# Nanobody substitutions against a bacterial Roadblock/LAMTOR2 domain

A methionine on a helix marks the binding site of the target, a bacterial Roadblock/LAMTOR2 domain-containing protein. The starting nanobody rests CDR2 against it, while CDR3 pairs backbone to backbone with a nearby strand. All structures and binding effects described here come from computation, and none is measured.

Target sequence: MFQAVLKEVVENTEGGIATLLMDFEGIPVDSYSKPGAAFDITTIGAEFSVVLKSIQRAAEMLDAGNAAEIAIQAEKVTTLIRVVNNSYFVAFSMTPDANIGKARYLLRTKVPVLLKELA

Starting nanobody: EVQLVESGGGLVQPGGSLRLSCAASGFTFDDHLMSWVRQAPGKGLEWVAVIVLDSGRTDYVDSVKGRFTISRDNAKKSLYLQMNSLRAEDTAVYYCARITVDPEDGVFDIYVRGQGTLVTVSS

Numbering is sequential along each chain and follows no antibody scheme. Each round alters the baseline, the best design so far.

## Round 1: D105E and F108Q

With D105E and F108Q, computed binding goes down sharply. Binder Asp105 only grazes the target, but Phe108 lies against target Ile55, Ala59, Ala67 and Ile70. The variant has no reliable pose, though polar glutamine plausibly suits this hydrophobic patch poorly.

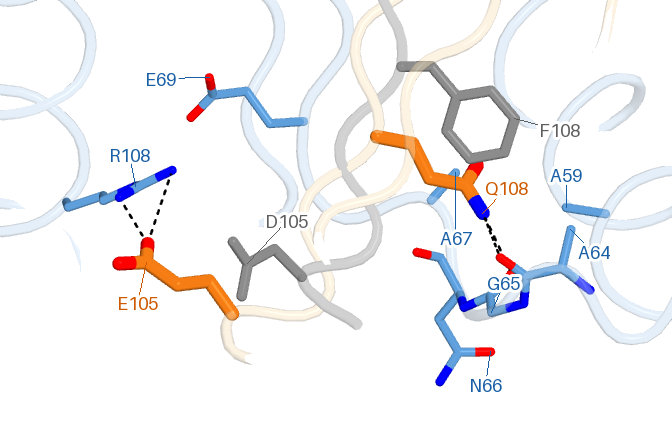
F108Q and D105E near target Ala59, Ala67 and Arg108, with old side chains gray, new ones orange and target residues blue. Dashes in these pictures mark polar contacts in a single prediction; the text follows the consensus of the predictions, so the two can differ.

## Round 2: R57L, D59W and D109Q

R57L, D59W and D109Q make the nanobody far less likely to bind, by the model. In the baseline, binder Arg57 hydrogen-bonds to the target Met61 backbone, while binder Asp59 and Asp109 form salt bridges with target Arg57 and Arg104, respectively. The replacements lack the groups for these bonds, which may explain why no dependable pose emerges.

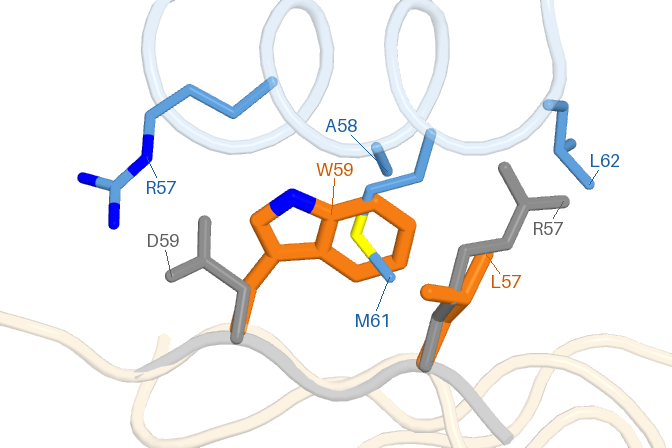
D59W and R57L, laid onto the baseline pose beside target Arg57 and Met61.

## Round 3: V101Y, G106V and F108E

Computed binding falls steeply with V101Y, G106V and F108E. Binder Val101 originally touches target Leu62, and Gly106 pairs with the backbone of target Ala68 and Glu69. The variant cannot be placed confidently. Burying a charge where binder Phe108 sat is a plausible cost, but the other substitutions may contribute.

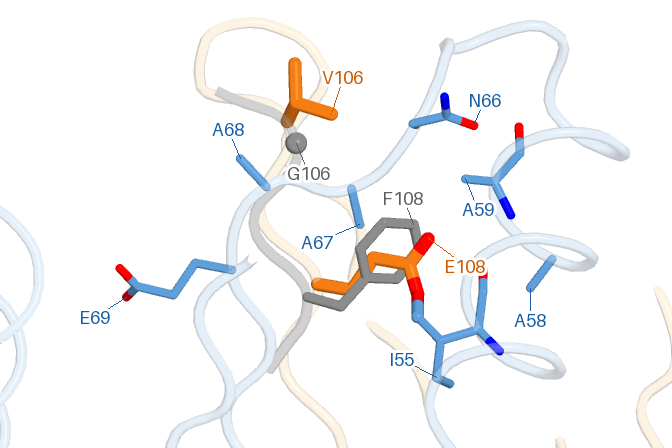
F108E and G106V with target Ile55, Ala59 and Ala68.

## Round 4: R57H, V101Y and Y111E

The variant carrying R57H, V101Y and Y111E is much less likely to bind, by the model. The original residues meet target Met61, Leu62 and, faintly, Gln73. Tyrosine may crowd the helix where valine fits, but without a trustworthy pose the cause remains open.

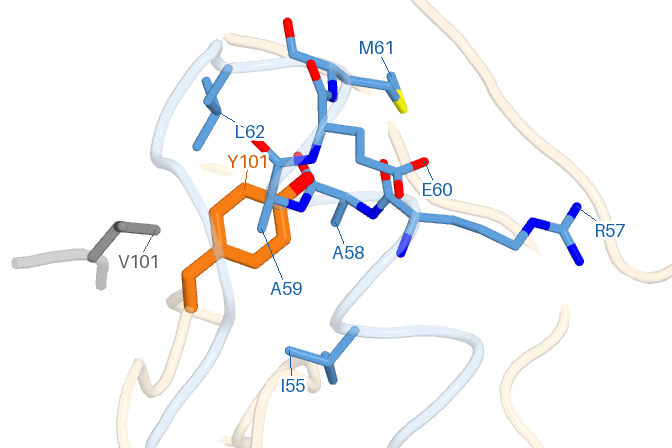
V101Y, superimposed on the baseline pose near target Met61 and Leu62.

## Round 5: D105E, G106R and F108Y

With D105E, G106R and F108Y, computed binding goes up. The longer Glu105 reaches a salt bridge with target Arg108. Binder Arg106 keeps glycine's backbone pairing, adds a hydrogen bond to the target Asn66 backbone and lies along target Ala67 and Ala68. Binder Tyr108 retains most of phenylalanine's packing. The added contacts probably outweigh those lost at binder Tyr60 and Pro103, and all three substitutions enter the baseline.

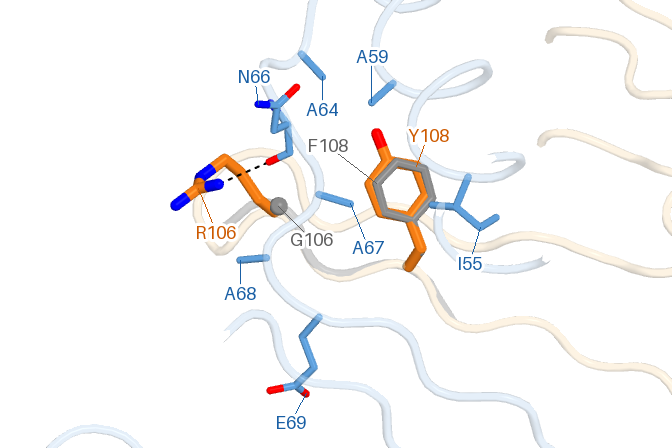
F108Y and G106R with target Ile55, Ala59, Asn66 and Ala68.

## Round 6: R57M and R106F

R57M and R106F send computed binding far down. Binder Met57 still touches target Met61, and Phe106 rests on target Gly65 and Ala67. Neither side chain can donate arginine's hydrogen bond to the target backbone, suggesting that packing alone is a poor exchange.

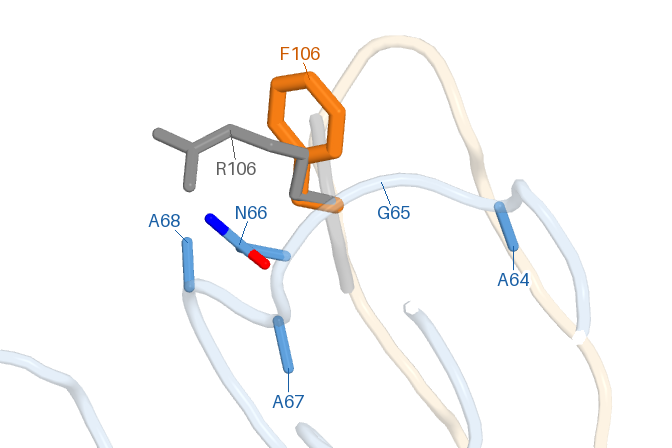
R106F beside target Gly65, Asn66 and Ala67.

## Round 7: I110L and V112Y

After I110L and V112Y, the design is less likely to bind, by the model. Binder Ile110 contacts target Ile55, Ile70 and Ile72, whereas leucine, branched differently, keeps only Ile72. Binder Tyr112 extends valine's packing from target Ala74 to Ile72 and Gln73, apparently without compensating.

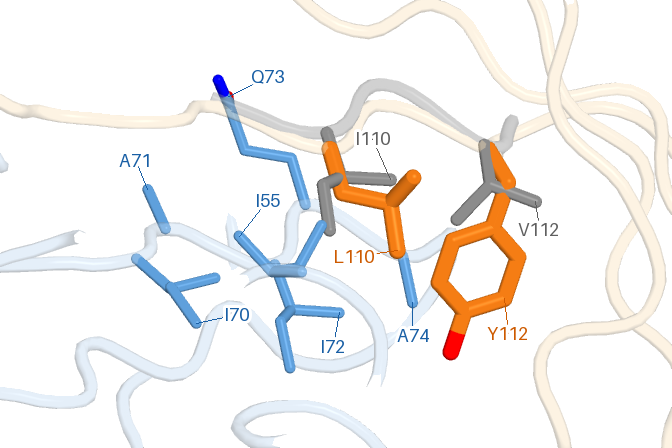
I110L and V112Y with target Ile55, Ile70, Ile72 and Ala74.

## Round 8: V52L and D109N

Computed binding rises with V52L and D109N. The larger Leu52 in CDR2 reaches target Leu62 as well as Met61, while binder Asn109 replaces the salt bridge to target Arg104 with a hydrogen bond. Fuller hydrophobic cover of the helix may be the benefit, although neither substitution is tested alone. Both are carried forward.

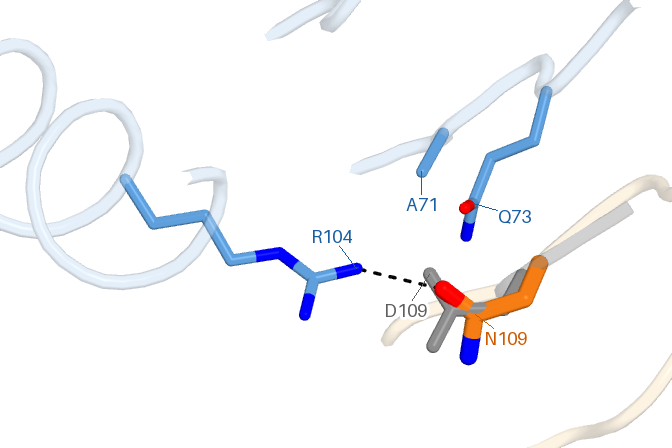
D109N with target Ala71, Gln73 and Arg104.

## Round 9: L52V and Y108F

L52V and Y108F restore two starting residues, and computed binding goes down. Binder Val52 no longer reaches target Leu62, while Phe108 makes the same contacts as tyrosine. This points toward position 52, without excluding a role for the tyrosine hydroxyl.

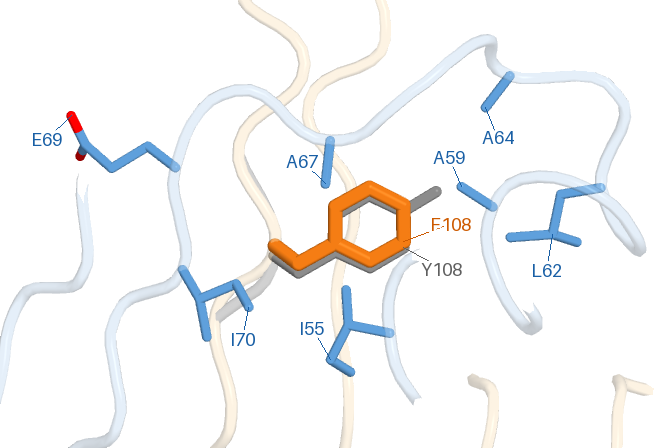
Y108F among target Ile55, Ala59 and Ala67.

## Round 10: R106G and I110V

By the model, R106G and I110V leave the nanobody far less likely to bind. Glycine gives up arginine's bond to target Asn66 and its packing against Ala68, and the shorter valine loses target Ile55 and Ile70. Backbone pairing survives at both positions, so the side chains seem to add substantially to it.

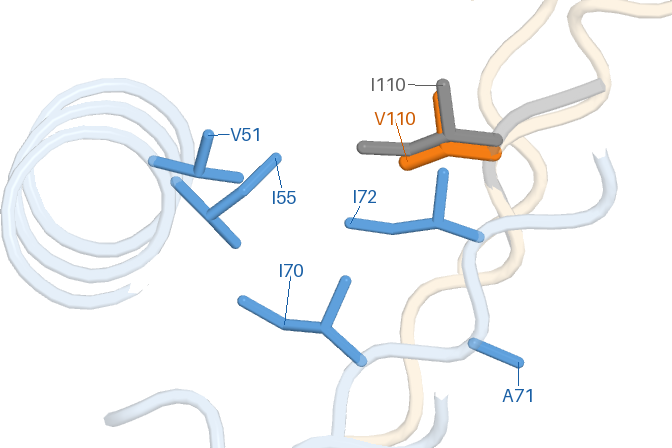
I110V with target Ile55, Ile70 and Ile72.

## Round 11: T58A and T100V

T58A and T100V make the design far more likely to bind, by the model. Before and after, binder position 58 only brushes target Met61 and position 100 has no lasting target contact, so direct contacts do not explain the gain. Elsewhere, binder Trp47 gains a backbone hydrogen bond to target Glu47, binder Leu52 reaches target Ala58, and binder Asp59 bonds to target Ser54. The loops may settle differently without the threonine hydroxyls. Both substitutions join the baseline.

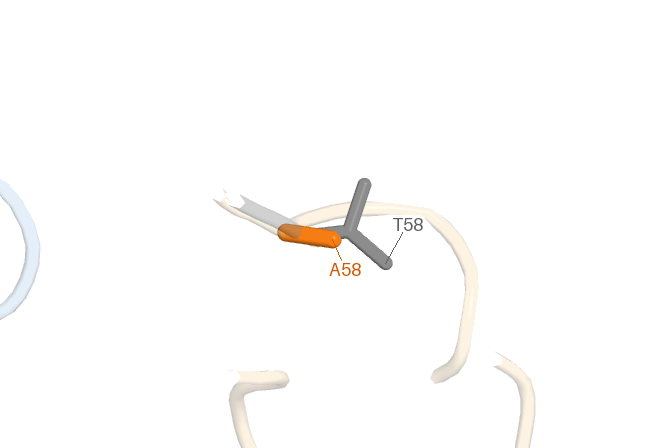
T58A, with no target residue near enough to draw.

## Round 12: R106H and Y111Q

Computed binding drops a long way with R106H and Y111Q. Binder His106 bonds to the backbone of target Ala64 instead of Asn66. Binder Gln111 keeps tyrosine's hydrogen bond to target Gln73 but lacks its packing. Framework Trp47 also loses target Glu47 and Ile55 and its bond to Ser54, suggesting a disturbance beyond CDR3.

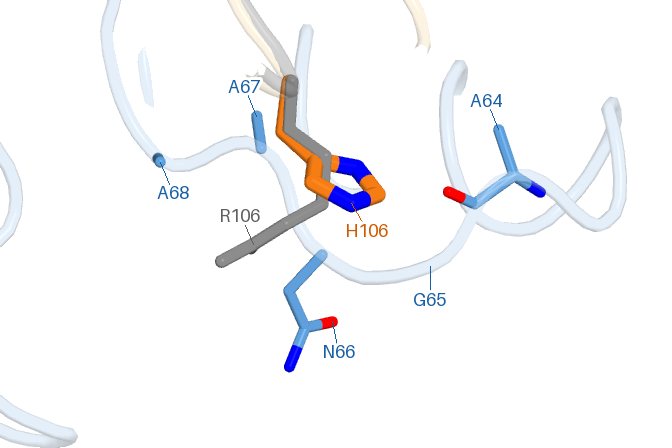
R106H beside target Ala64, Asn66 and Ala68.

## Round 13: R57L and D59Y

With R57L and D59Y, the nanobody is much less likely to bind, by the model. Binder Leu57 leans on target Met61 without bonding to its backbone. Binder Tyr59 spreads over the helix but forfeits aspartate's salt bridge to target Arg57 and hydrogen bond to target Ser54. This part of the helix appears to prefer polar partners.

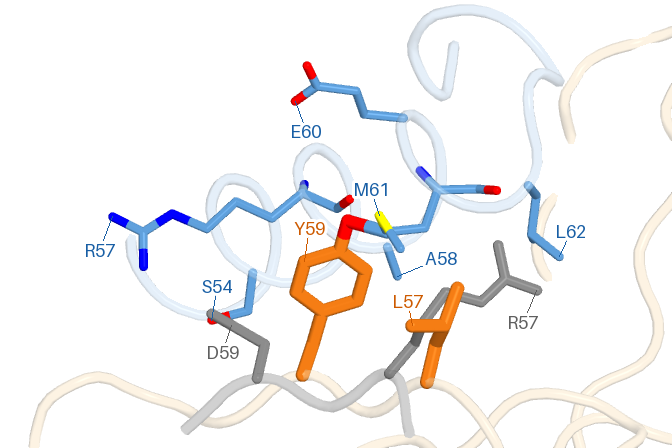
D59Y and R57L with target Ser54, Arg57 and Met61.

## Round 14: Y108H and Y111F

Y108H and Y111F bring computed binding down heavily. Binder His108 keeps tyrosine's contacts, though its smaller, more polar ring may suit the hydrophobic patch less well. Binder Phe111 still touches target Gln73 but has no hydroxyl to bond with it. Framework Trp47 again loses contacts.

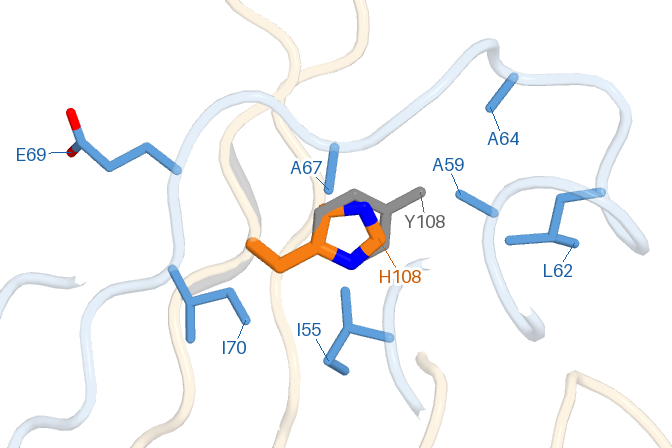
Y108H among target Ile55, Ala59 and Ala67.

## Round 15: S55G, R106G and Y108F

Combining S55G, R106G and Y108F gives a design far less likely to bind, by the model. Binder position 55 makes no stable target contact either way, and Phe108 adds one with target Leu62. Binder Gly106 loses the bond to target Asn66, a possible cause shared with round 10, while framework Glu46 and Trp47 also shed contacts.

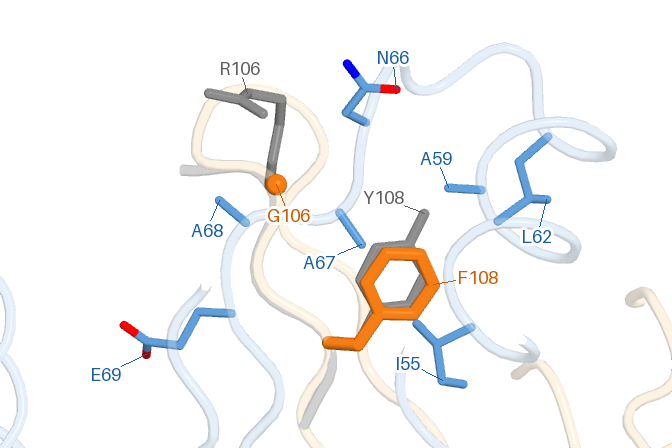
Y108F and R106G with target Ile55, Leu62, Asn66 and Ala68.

## Round 16: Y108F and Y111D

Computed binding goes down greatly with Y108F and Y111D. Binder Phe108 keeps the ring's packing and adds target Leu62, but the short Asp111 scarcely reaches target Gln73, which tyrosine both covers and bonds to. That loss, along with fewer contacts from framework Trp47, may account for the drop.

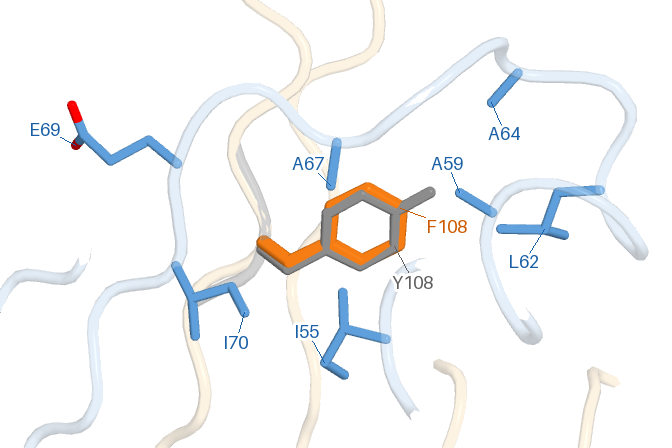
Y108F with target Ile55, Ala59, Leu62 and Ala67.

## The resulting design: V52L, T58A, T100V, D105E, G106R, F108Y and D109N

The best design is the baseline from round 11. Its predicted interface is confident, and by the model it is far more likely to bind than the starting nanobody.

Final sequence: EVQLVESGGGLVQPGGSLRLSCAASGFTFDDHLMSWVRQAPGKGLEWVAVILLDSGRADYVDSVKGRFTISRDNAKKSLYLQMNSLRAEDTAVYYCARIVVDPEERVYNIYVRGQGTLVTVSS

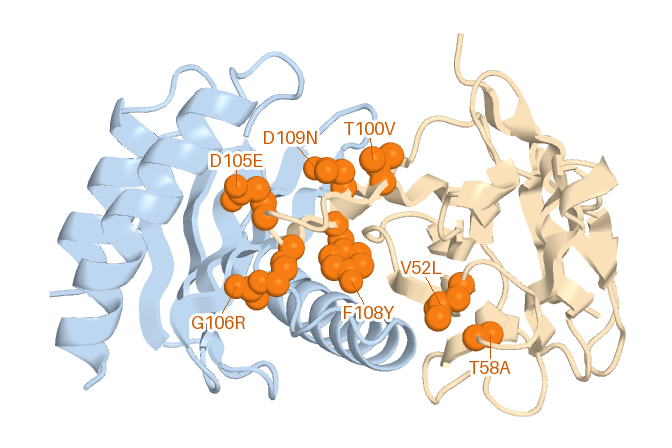
The whole final complex, with the target pale blue, the binder pale orange and side chains that differ from the start as orange spheres.

## What this target wants from a binder

Because the substitutions come in groups, single-position preferences are inferences. The predictions favor a CDR3 whose backbone, at positions 106, 108, 110 and 112, pairs with the target from Ala68 to Gln73. Along it they favor tyrosine at 108 and isoleucine at 110 for the hydrophobic surface around target Ile55. Binder Arg106 and Tyr111 combine packing with hydrogen bonds, while Glu105 and Asn109 engage target Arg108 and Arg104.

On the helix, the predictions favor binder Leu52 over target Met61 and Leu62, binder Arg57 bonded to the backbone, and binder Asp59 opposite target Arg57, with framework Trp47 alongside. The small nonpolar pair of binder Ala58 and Val100 also helps, apparently indirectly.

They disfavor designs with glutamine, glutamate or histidine at binder position 108, leucine or valine at 110, or a replacement for Tyr111. They also weigh against trading the polar bonds of binder Arg57, Asp59 and Arg106 for hydrophobic bulk.